User: What is the target, and where is the site?

Reply: It is a CDGSH iron-sulfur domain-containing protein from Mucilaginibacter, possibly just one domain of it. The site combines short stretches of strand with loops, including the one bearing the CDGSH motif.

User: The binder is an antibody Fv, and numbering runs sequentially along each chain.

Target: MEKTKLTINNNGSVKVEGDFEIVDAQGNVYGLQGRTVLSICRCGLSANKPFCDGSHKGHFEHDAIAFDLPPKKV

Starting design: VH: QVHLQQSGAELMKPGASVKISCKATGYIFIDDSIEWVKQRPGHGLEWLGEILIDFNIPHYNEKFKGKATFTTDTSSNTAYMQLSSLTSEDSAVYYCSRSNSETIMQYWGQGTSVTVSS VL: DIVMTQATPSIPVTPGESVSISCRSNKSLLDPYGLIPLYWFLQRPGQSPRLLIFRASKRASGVPDRFSGSGSGTAFTLRISRVEAADVGIYFCLQNQGHRYTFGAGTKLELK

Predicted starting complex, target first:
Amino acid sequence: MEKTKLTINNNGSVKVEGDFEIVDAQGNVYGLQGRTVLSICRCGLSANKPFCDGSHKGHFEHDAIAFDLPPKKV
Amino acid sequence: QVHLQQSGAELMKPGASVKISCKATGYIFIDDSIEWVKQRPGHGLEWLGEILIDFNIPHYNEKFKGKATFTTDTSSNTAYMQLSSLTSEDSAVYYCSRSNSETIMQYWGQGTSVTVSS
Amino acid sequence: DIVMTQATPSIPVTPGESVSISCRSNKSLLDPYGLIPLYWFLQRPGQSPRLLIFRASKRASGVPDRFSGSGSGTAFTLRISRVEAADVGIYFCLQNQGHRYTFGAGTKLELK
Repeated sequence: MEKTKLTINNNGSVKVEGDFEIVDAQGNVYGLQGRTVLSICRCGLSANKPFCDGSHKGHFEHDAIAFDLPPKKV
Repeated sequence: QVHLQQSGAELMKPGASVKISCKATGYIFIDDSIEWVKQRPGHGLEWLGEILIDFNIPHYNEKFKGKATFTTDTSSNTAYMQLSSLTSEDSAVYYCSRSNSETIMQYWGQGTSVTVSS
Repeated sequence: DIVMTQATPSIPVTPGESVSISCRSNKSLLDPYGLIPLYWFLQRPGQSPRLLIFRASKRASGVPDRFSGSGSGTAFTLRISRVEAADVGIYFCLQNQGHRYTFGAGTKLELK
């Protein structure tokens, strides 16, 4: 089973690639218009939340370096 | 390294439309945008708007809504700007420029001169 | 819109001099994350603009260290030490507050 891939871009959005749904808090599905690649805002400035509209450019700094979360408690 | 190559100069009649291309070479990031900038002598630089390359989603400066239309062809890494209902006020050099997540307008095309005869 | 003012339209210089170019905004430039969205560009005669400085003070790749930017709030300065003939052209400031880009009118640097 292929995983949907989420890439955390430096100074930018979350790239989402694969077969996925995006839903609001009431469980209603966002219309993706056939997209299998899209971008989720991390900067909080997008006028098209939750999707990226480019507002992060020059306004958001993060060097995304992967790390391990602490062990899961049983 | 990114390079932007724009289409050649255009001599146009009033009322016509013109389409300017901007072809990018180099790495493309999902968050990158193409900015369009107008330069007339004595008027400095004006930002017309941008288009998010991977999504083909334009954002226009309100002043230029209805005048300029942005599109992309991701298979050829080319952005387009169409100017409609041309008047002498549209005579200018038009630049495309590429922005990424850290900086805006880091890479610039060579400019396209549009001349609208009166 | 945020208005960017470059009060000095032209500055004559002699090679080897240092020069400062001013840019003022009508509103404070500070984004919600504490970054200053102020940029400087150079357009040499017959060429496209080139990014020199981003976020008020950071040099773009390949820009010599004799170019430096400073300022905050509503007042910003580009300093060029030891001006060279290749530095002639028009210098523009640009703001990106609120994702609406506006340029200053430019300051022309020309040799005496």

What are your answers based on?

Reply: Every structure and every effect on binding here is computed, not measured.

User: Does VH D54L leave binding intact?

Reply: Yes, and it is predicted to improve it. With Asp54 in CDR-H2, the starting design has no reliable placement on the target. Leu54 rests against the target's Val37, Leu38 and Ser39, a largely nonpolar patch that probably suits leucine better than a charge. This candidate becomes the current lead.

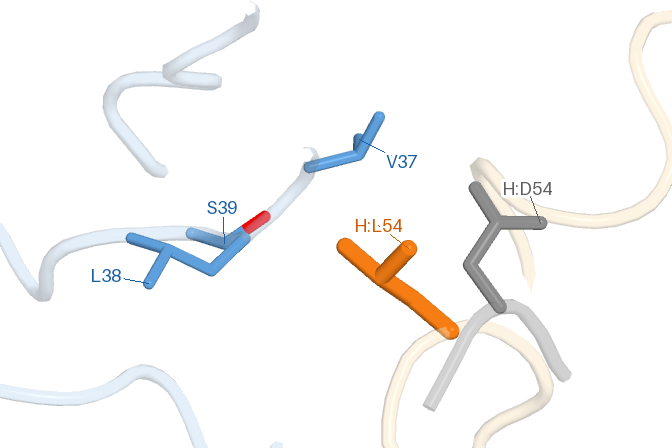
VH D54L beside target Val37, Leu38 and Ser39, with the old side chain gray, the new one orange and target residues blue. In every panel, a dashed line is a polar contact in that particular model; the text counts only contacts that most of the models share.

User: Would VH D31Y + VH N100F be a gain or a loss?

Reply: A predicted loss. In the current lead, VH Asp31 forms a salt bridge with the target's Lys15, while VH Asn100 only grazes its Lys57. With both aromatics in place, the binding mode becomes uncertain. Removing the charge pair may matter, but so may the added bulk.

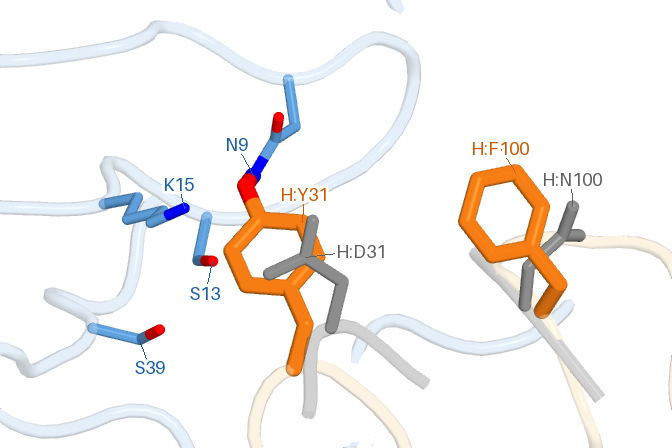
VH D31Y + VH N100F, with target Asn9, Ser13, Lys15 and Ser39.

User: Does the Fv bind better with VH D31E + VL Y33F?

Reply: No, it is predicted to bind worse, with no dependable pose. Glutamate keeps the charge that pairs with the target's Lys15 but reaches farther. VL Tyr33 touches the target's Cys43 and Leu45 and hydrogen-bonds to the Cys43 backbone, presumably through the hydroxyl that phenylalanine lacks. Either mutation could be responsible.

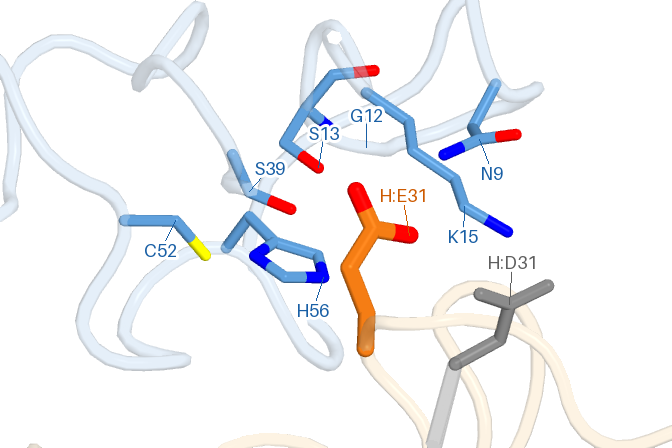
VH D31E laid onto the earlier design's pose, near target Ser13, Lys15 and Ser39.

User: Is VH H59N + VL P32S likely to hurt the interaction?

Reply: Yes, a large loss is predicted, and the Fv finds no settled position. VH His59 only brushes the target's Asp53, whereas VL Pro32 lies against its Leu45. Serine may weaken that nonpolar contact and loosen CDR-L1, though the two mutations cannot be separated here.

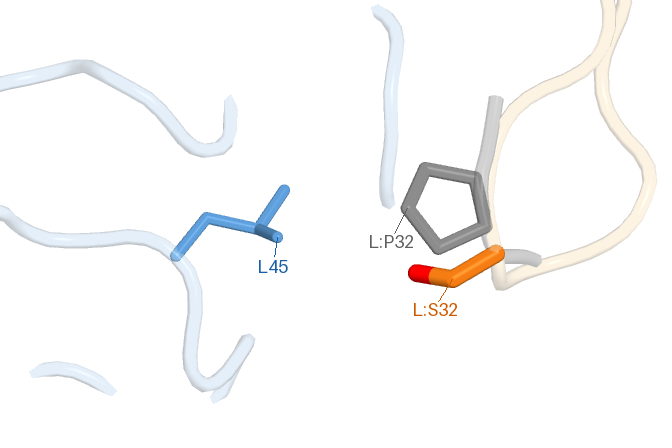
VL P32S beside target Leu45.

User: Does VL L35P leave binding intact?

Reply: No, it severely impairs predicted binding. Leu35 lies across the target's His59, Phe60 and Glu61, and with proline no clear pose emerges. Proline's shorter reach and constrained backbone probably keep CDR-L1 from covering this stretch.

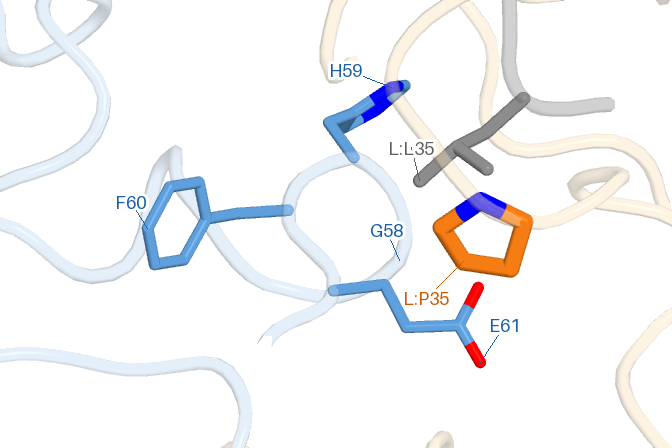
VL L35P with target His59, Phe60 and Glu61.

User: Would VL N96I be a gain or a loss?

Reply: Neither, by prediction. Isoleucine gives up Asn96's hydrogen bond to the backbone of the target's Lys57, but its own backbone still bonds to the target's His59. Elsewhere, VL Pro37 gains contact with target Gly58, while VH Phe55 leaves target Cys52 and VH Ser101 leaves target Asn11. The asparagine side chain seems dispensable, but the mutation is not kept.

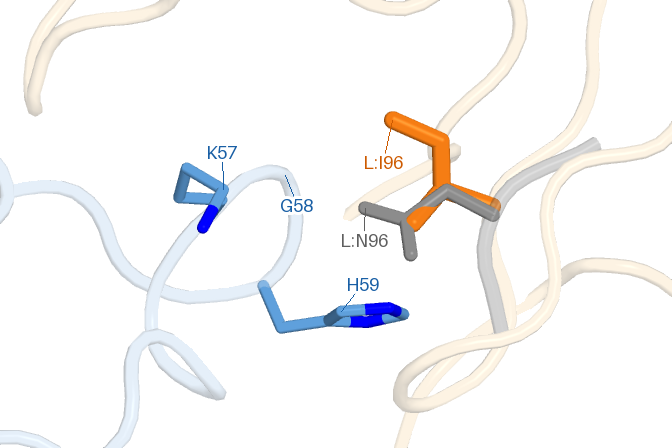
VL N96I with target Lys57, Gly58 and His59.

User: Does the Fv bind better with VL P37I?

Reply: No, worse in the prediction. Pro37 sits against the target's His59, and isoleucine leaves the docking unresolved. Both are nonpolar, so the ring's compact shape or its hold on the loop may be what counts.

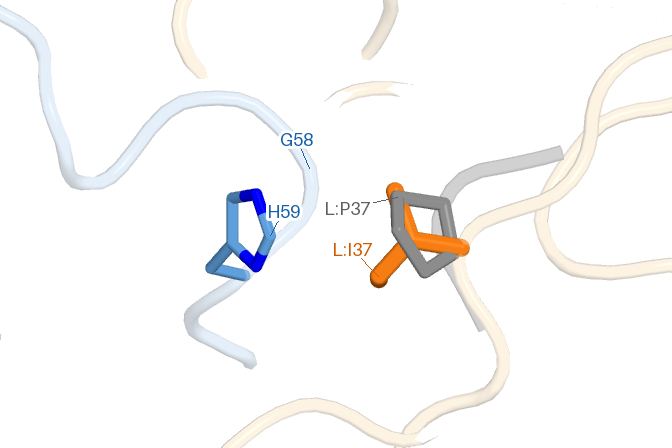
VL P37I beside target Gly58 and His59.

User: Is VL H99N likely to hurt?

Reply: Yes, it is expected to. His99 in CDR-L3 nestles against the target's Asp53, Gly54 and Ser55, hydrogen-bonding to Asp53 and Ser55. The asparagine candidate has no reliable pose. Although polar, the smaller side chain probably cannot both span this turn and supply those bonds.

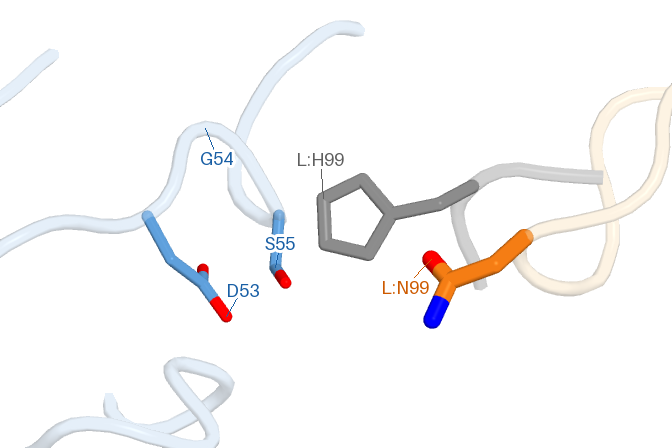
VL H99N with target Asp53, Gly54 and Ser55.

User: Does VL L35E leave binding intact?

Reply: No, predicted binding falls sharply and the placement becomes uncertain. A carboxylate replaces the leucine that covers the target's His59, Phe60 and Glu61, and Glu61 could repel it. Taken with the proline result, this suggests a need for a nonpolar side chain of sufficient reach.

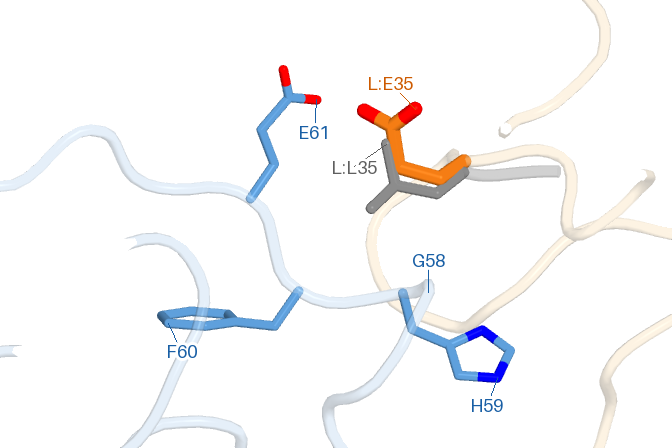
VL L35E with target His59, Phe60 and Glu61.

User: Would VH L54E be a gain or a loss?

Reply: A computed loss. Leucine's fit against the target's Val37, Leu38 and Ser39 gives way to an undefined binding mode, as with the original aspartate. Both acids fare worse, so this patch appears to prefer hydrocarbon to negative charge.

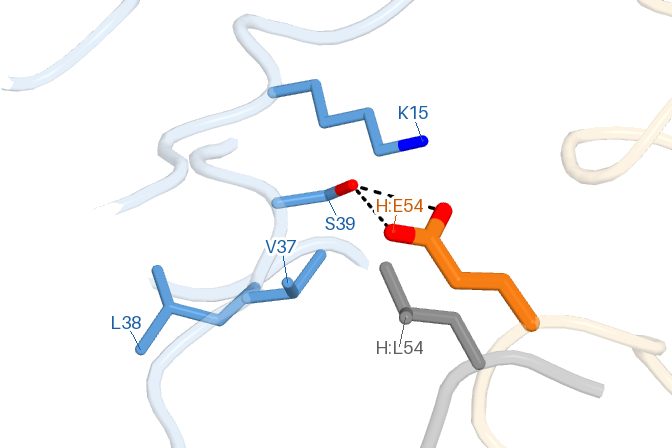
VH L54E with target Lys15, Val37, Leu38 and Ser39.

User: Does the Fv bind better with VH P58T + VH S101N?

Reply: No, the prediction is about the same. Neither proline nor threonine at VH 58 steadily touches the target. Asn101 keeps serine's contacts with the target's Asn10 backbone and Asn11, reaches Gly12, and adds hydrogen bonds to His56 and the Gly58 backbone. VH Glu35 also pairs with target Lys57. However, VH Asp31 loses its close fit with target Lys15, and VH Phe55 leaves target Arg35 and Phe51, perhaps offsetting the gains. The current lead stays.

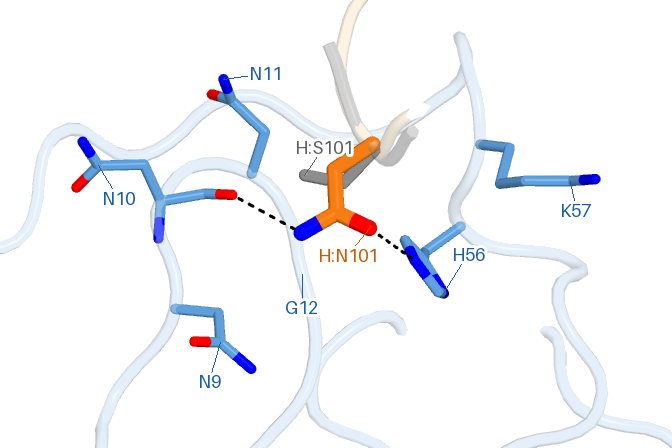
VH S101N with target Asn10, Asn11, Gly12 and His56.

User: Is VH F55E likely to hurt?

Reply: No, it should help greatly, according to the prediction. Phe55 touches the target's Arg35, Leu38, Ser39, Phe51 and Cys52, while Glu55 instead hydrogen-bonds to Ser39. Elsewhere, VH Glu35 gains a salt bridge to target Lys57 and VH Ser101 bonds to target His56, although Ser101's bond to Asn10 and some contact with Lys15 and Lys57 disappear. Shedding the ring may let the Fv seat more favorably. This becomes the current lead, carrying VH D54L + VH F55E.

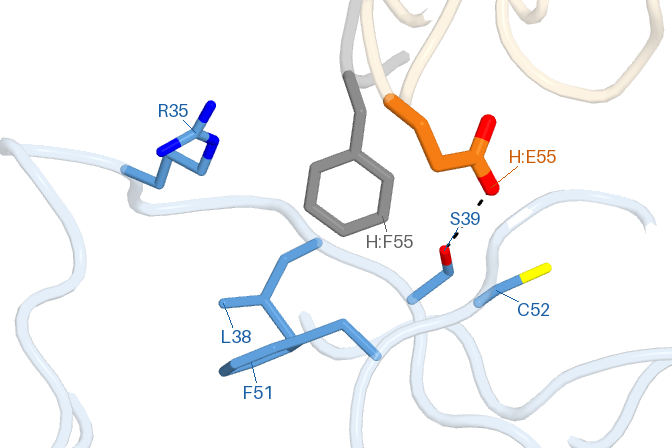
VH F55E with target Arg35, Leu38, Ser39, Phe51 and Cys52.

User: Does VL Y33W leave binding intact?

Reply: No, it impairs predicted binding. Tryptophan keeps tyrosine's hydrogen bond to the target's Cys43 backbone and its contact with Cys43 and Leu45, and even reaches Phe60. The contacts do not explain the loss.

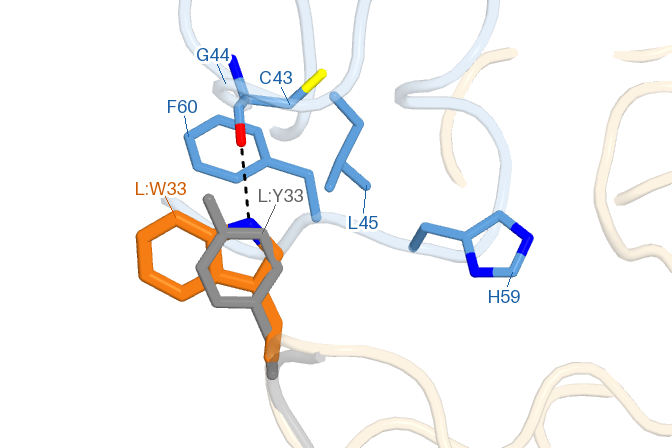
VL Y33W with target Cys43, Leu45 and Phe60.

User: Would VH L52E be a gain or a loss?

Reply: A large predicted loss. Like leucine, Glu52 lies against the target's Asp53 and Gly54, and it adds a salt bridge to Lys57. But that lysine loses its salt bridges to VH Glu35 and Glu50 and its hydrogen bond to VH Ser33. The new acid seems to draw it away from a better network while crowding the negative Asp53. Regained contacts from VH Ser99 and Ser101 evidently do not compensate.

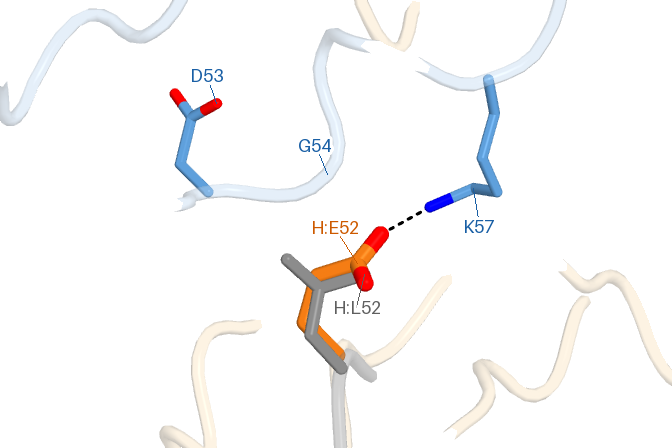
VH L52E with target Asp53, Gly54 and Lys57.

User: Does the Fv bind better with VH N56E + VH S101N?

Reply: Yes, better in the prediction. Asn56 has no lasting target contact, whereas Glu56 forms a salt bridge with the target's Arg35. Asn101 keeps serine's links to target Asn11, His56 and Gly58, fits more closely against His56 and restores the bond to the Asn10 backbone. VL Tyr101 also gains a hydrogen bond to target Lys57. Neither mutation is tested alone, so they share the credit, and both join the current lead.

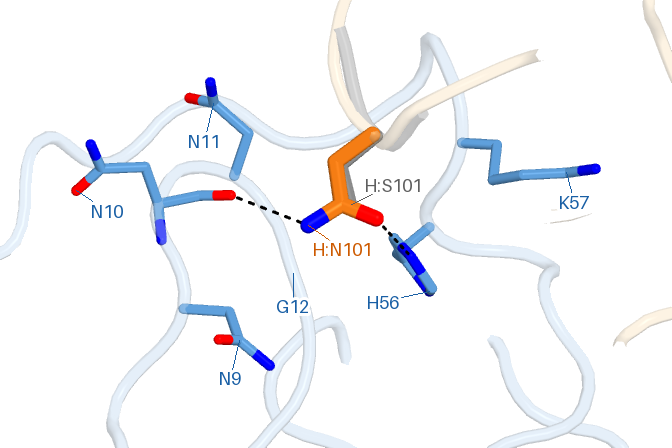
VH S101N among target Asn10, Asn11, His56 and Lys57.

User: Is VH I53P + VL D31N likely to hurt?

Reply: Yes, the model suggests so. VH 53 has no steady target contact as either residue. VL Asn31 keeps aspartate's hydrogen bond to the target's His59 and adds one to its backbone, though it fits less snugly. Meanwhile, target Lys57 trades its bonds to VH Ser33 and Glu35 for simple contact with Ser33 and VH Ile104, and VH Leu52 leaves target Gly54. Proline may distort CDR-H2, but that is an inference.

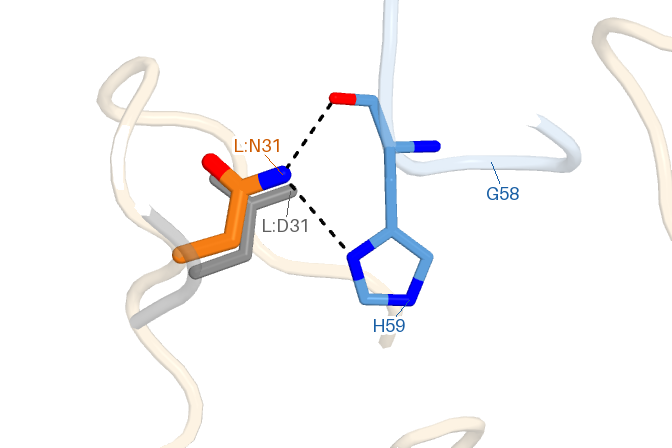
VL D31N beside target Gly58 and His59.

User: Does VL D31N + VL P32I leave binding intact?

Reply: Yes, predicted binding is essentially untouched. Asn31 bonds to the target's His59 as in the previous candidate, and Ile32 takes over proline's contact with target Leu45. VL Tyr33 reaches target Phe60, while VL Leu35 and Arg55 lose their close fit with target Glu61. This points toward VH I53P as the earlier problem, without proving it. The current lead stays.

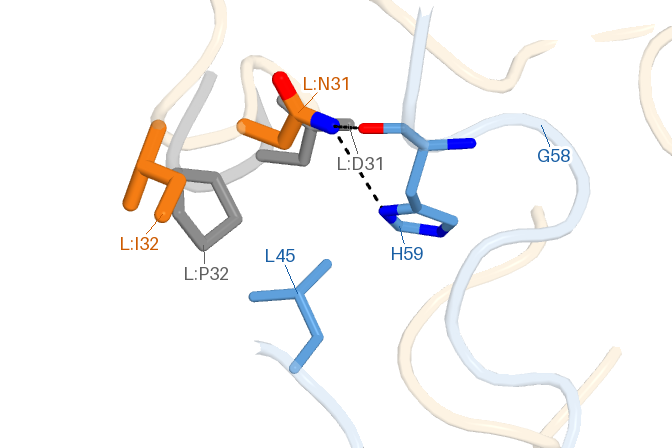
VL D31N + VL P32I with target Leu45, Gly58 and His59.

User: Which design comes out best overall?

Reply: The one carrying VH D54L + VH F55E + VH N56E + VH S101N. Its predicted binding is far better than the starting design's, although the modelled interface is only moderately certain.

Final design: VH: QVHLQQSGAELMKPGASVKISCKATGYIFIDDSIEWVKQRPGHGLEWLGEILILEEIPHYNEKFKGKATFTTDTSSNTAYMQLSSLTSEDSAVYYCSRSNNETIMQYWGQGTSVTVSS VL: DIVMTQATPSIPVTPGESVSISCRSNKSLLDPYGLIPLYWFLQRPGQSPRLLIFRASKRASGVPDRFSGSGSGTAFTLRISRVEAADVGIYFCLQNQGHRYTFGAGTKLELK

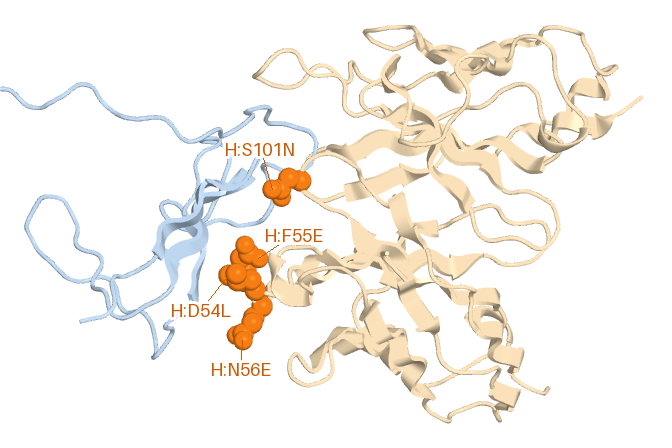
The final complex, with the target pale blue, the binder pale orange and side chains that differ from the start as orange spheres.

User: What does this target want from a binder?

Reply: In VH, the predictions favor leucine at 54 against the target's Val37 and Leu38, next to glutamate at 55 for its Ser39. Glu56 and Asn101 are favored as a pair, meeting the target's Arg35 and its Asn10, Asn11 and His56, respectively. Target Lys57 sits in a network of VH Ser33, Glu35 and Glu50 and VL Tyr101, which seems best preserved with nonpolar VH Leu52 alongside. VH Asp31 supplies an acid for target Lys15.

In VL, they favor Leu35 and Pro37 over the target's His59 region, His99 on its Asp53 to Ser55 turn, and Tyr33 at its Cys43. A nonpolar residue at VL 32 appears to suit target Leu45, and VL Arg55 and Lys58 complement target Glu61.

They disfavor acids at VH 52, VH 54 and VL 35, proline at VL 35, and tryptophan at VL 33. Extra contacts alone are no sign of better predicted binding, especially when a new salt bridge displaces an established network.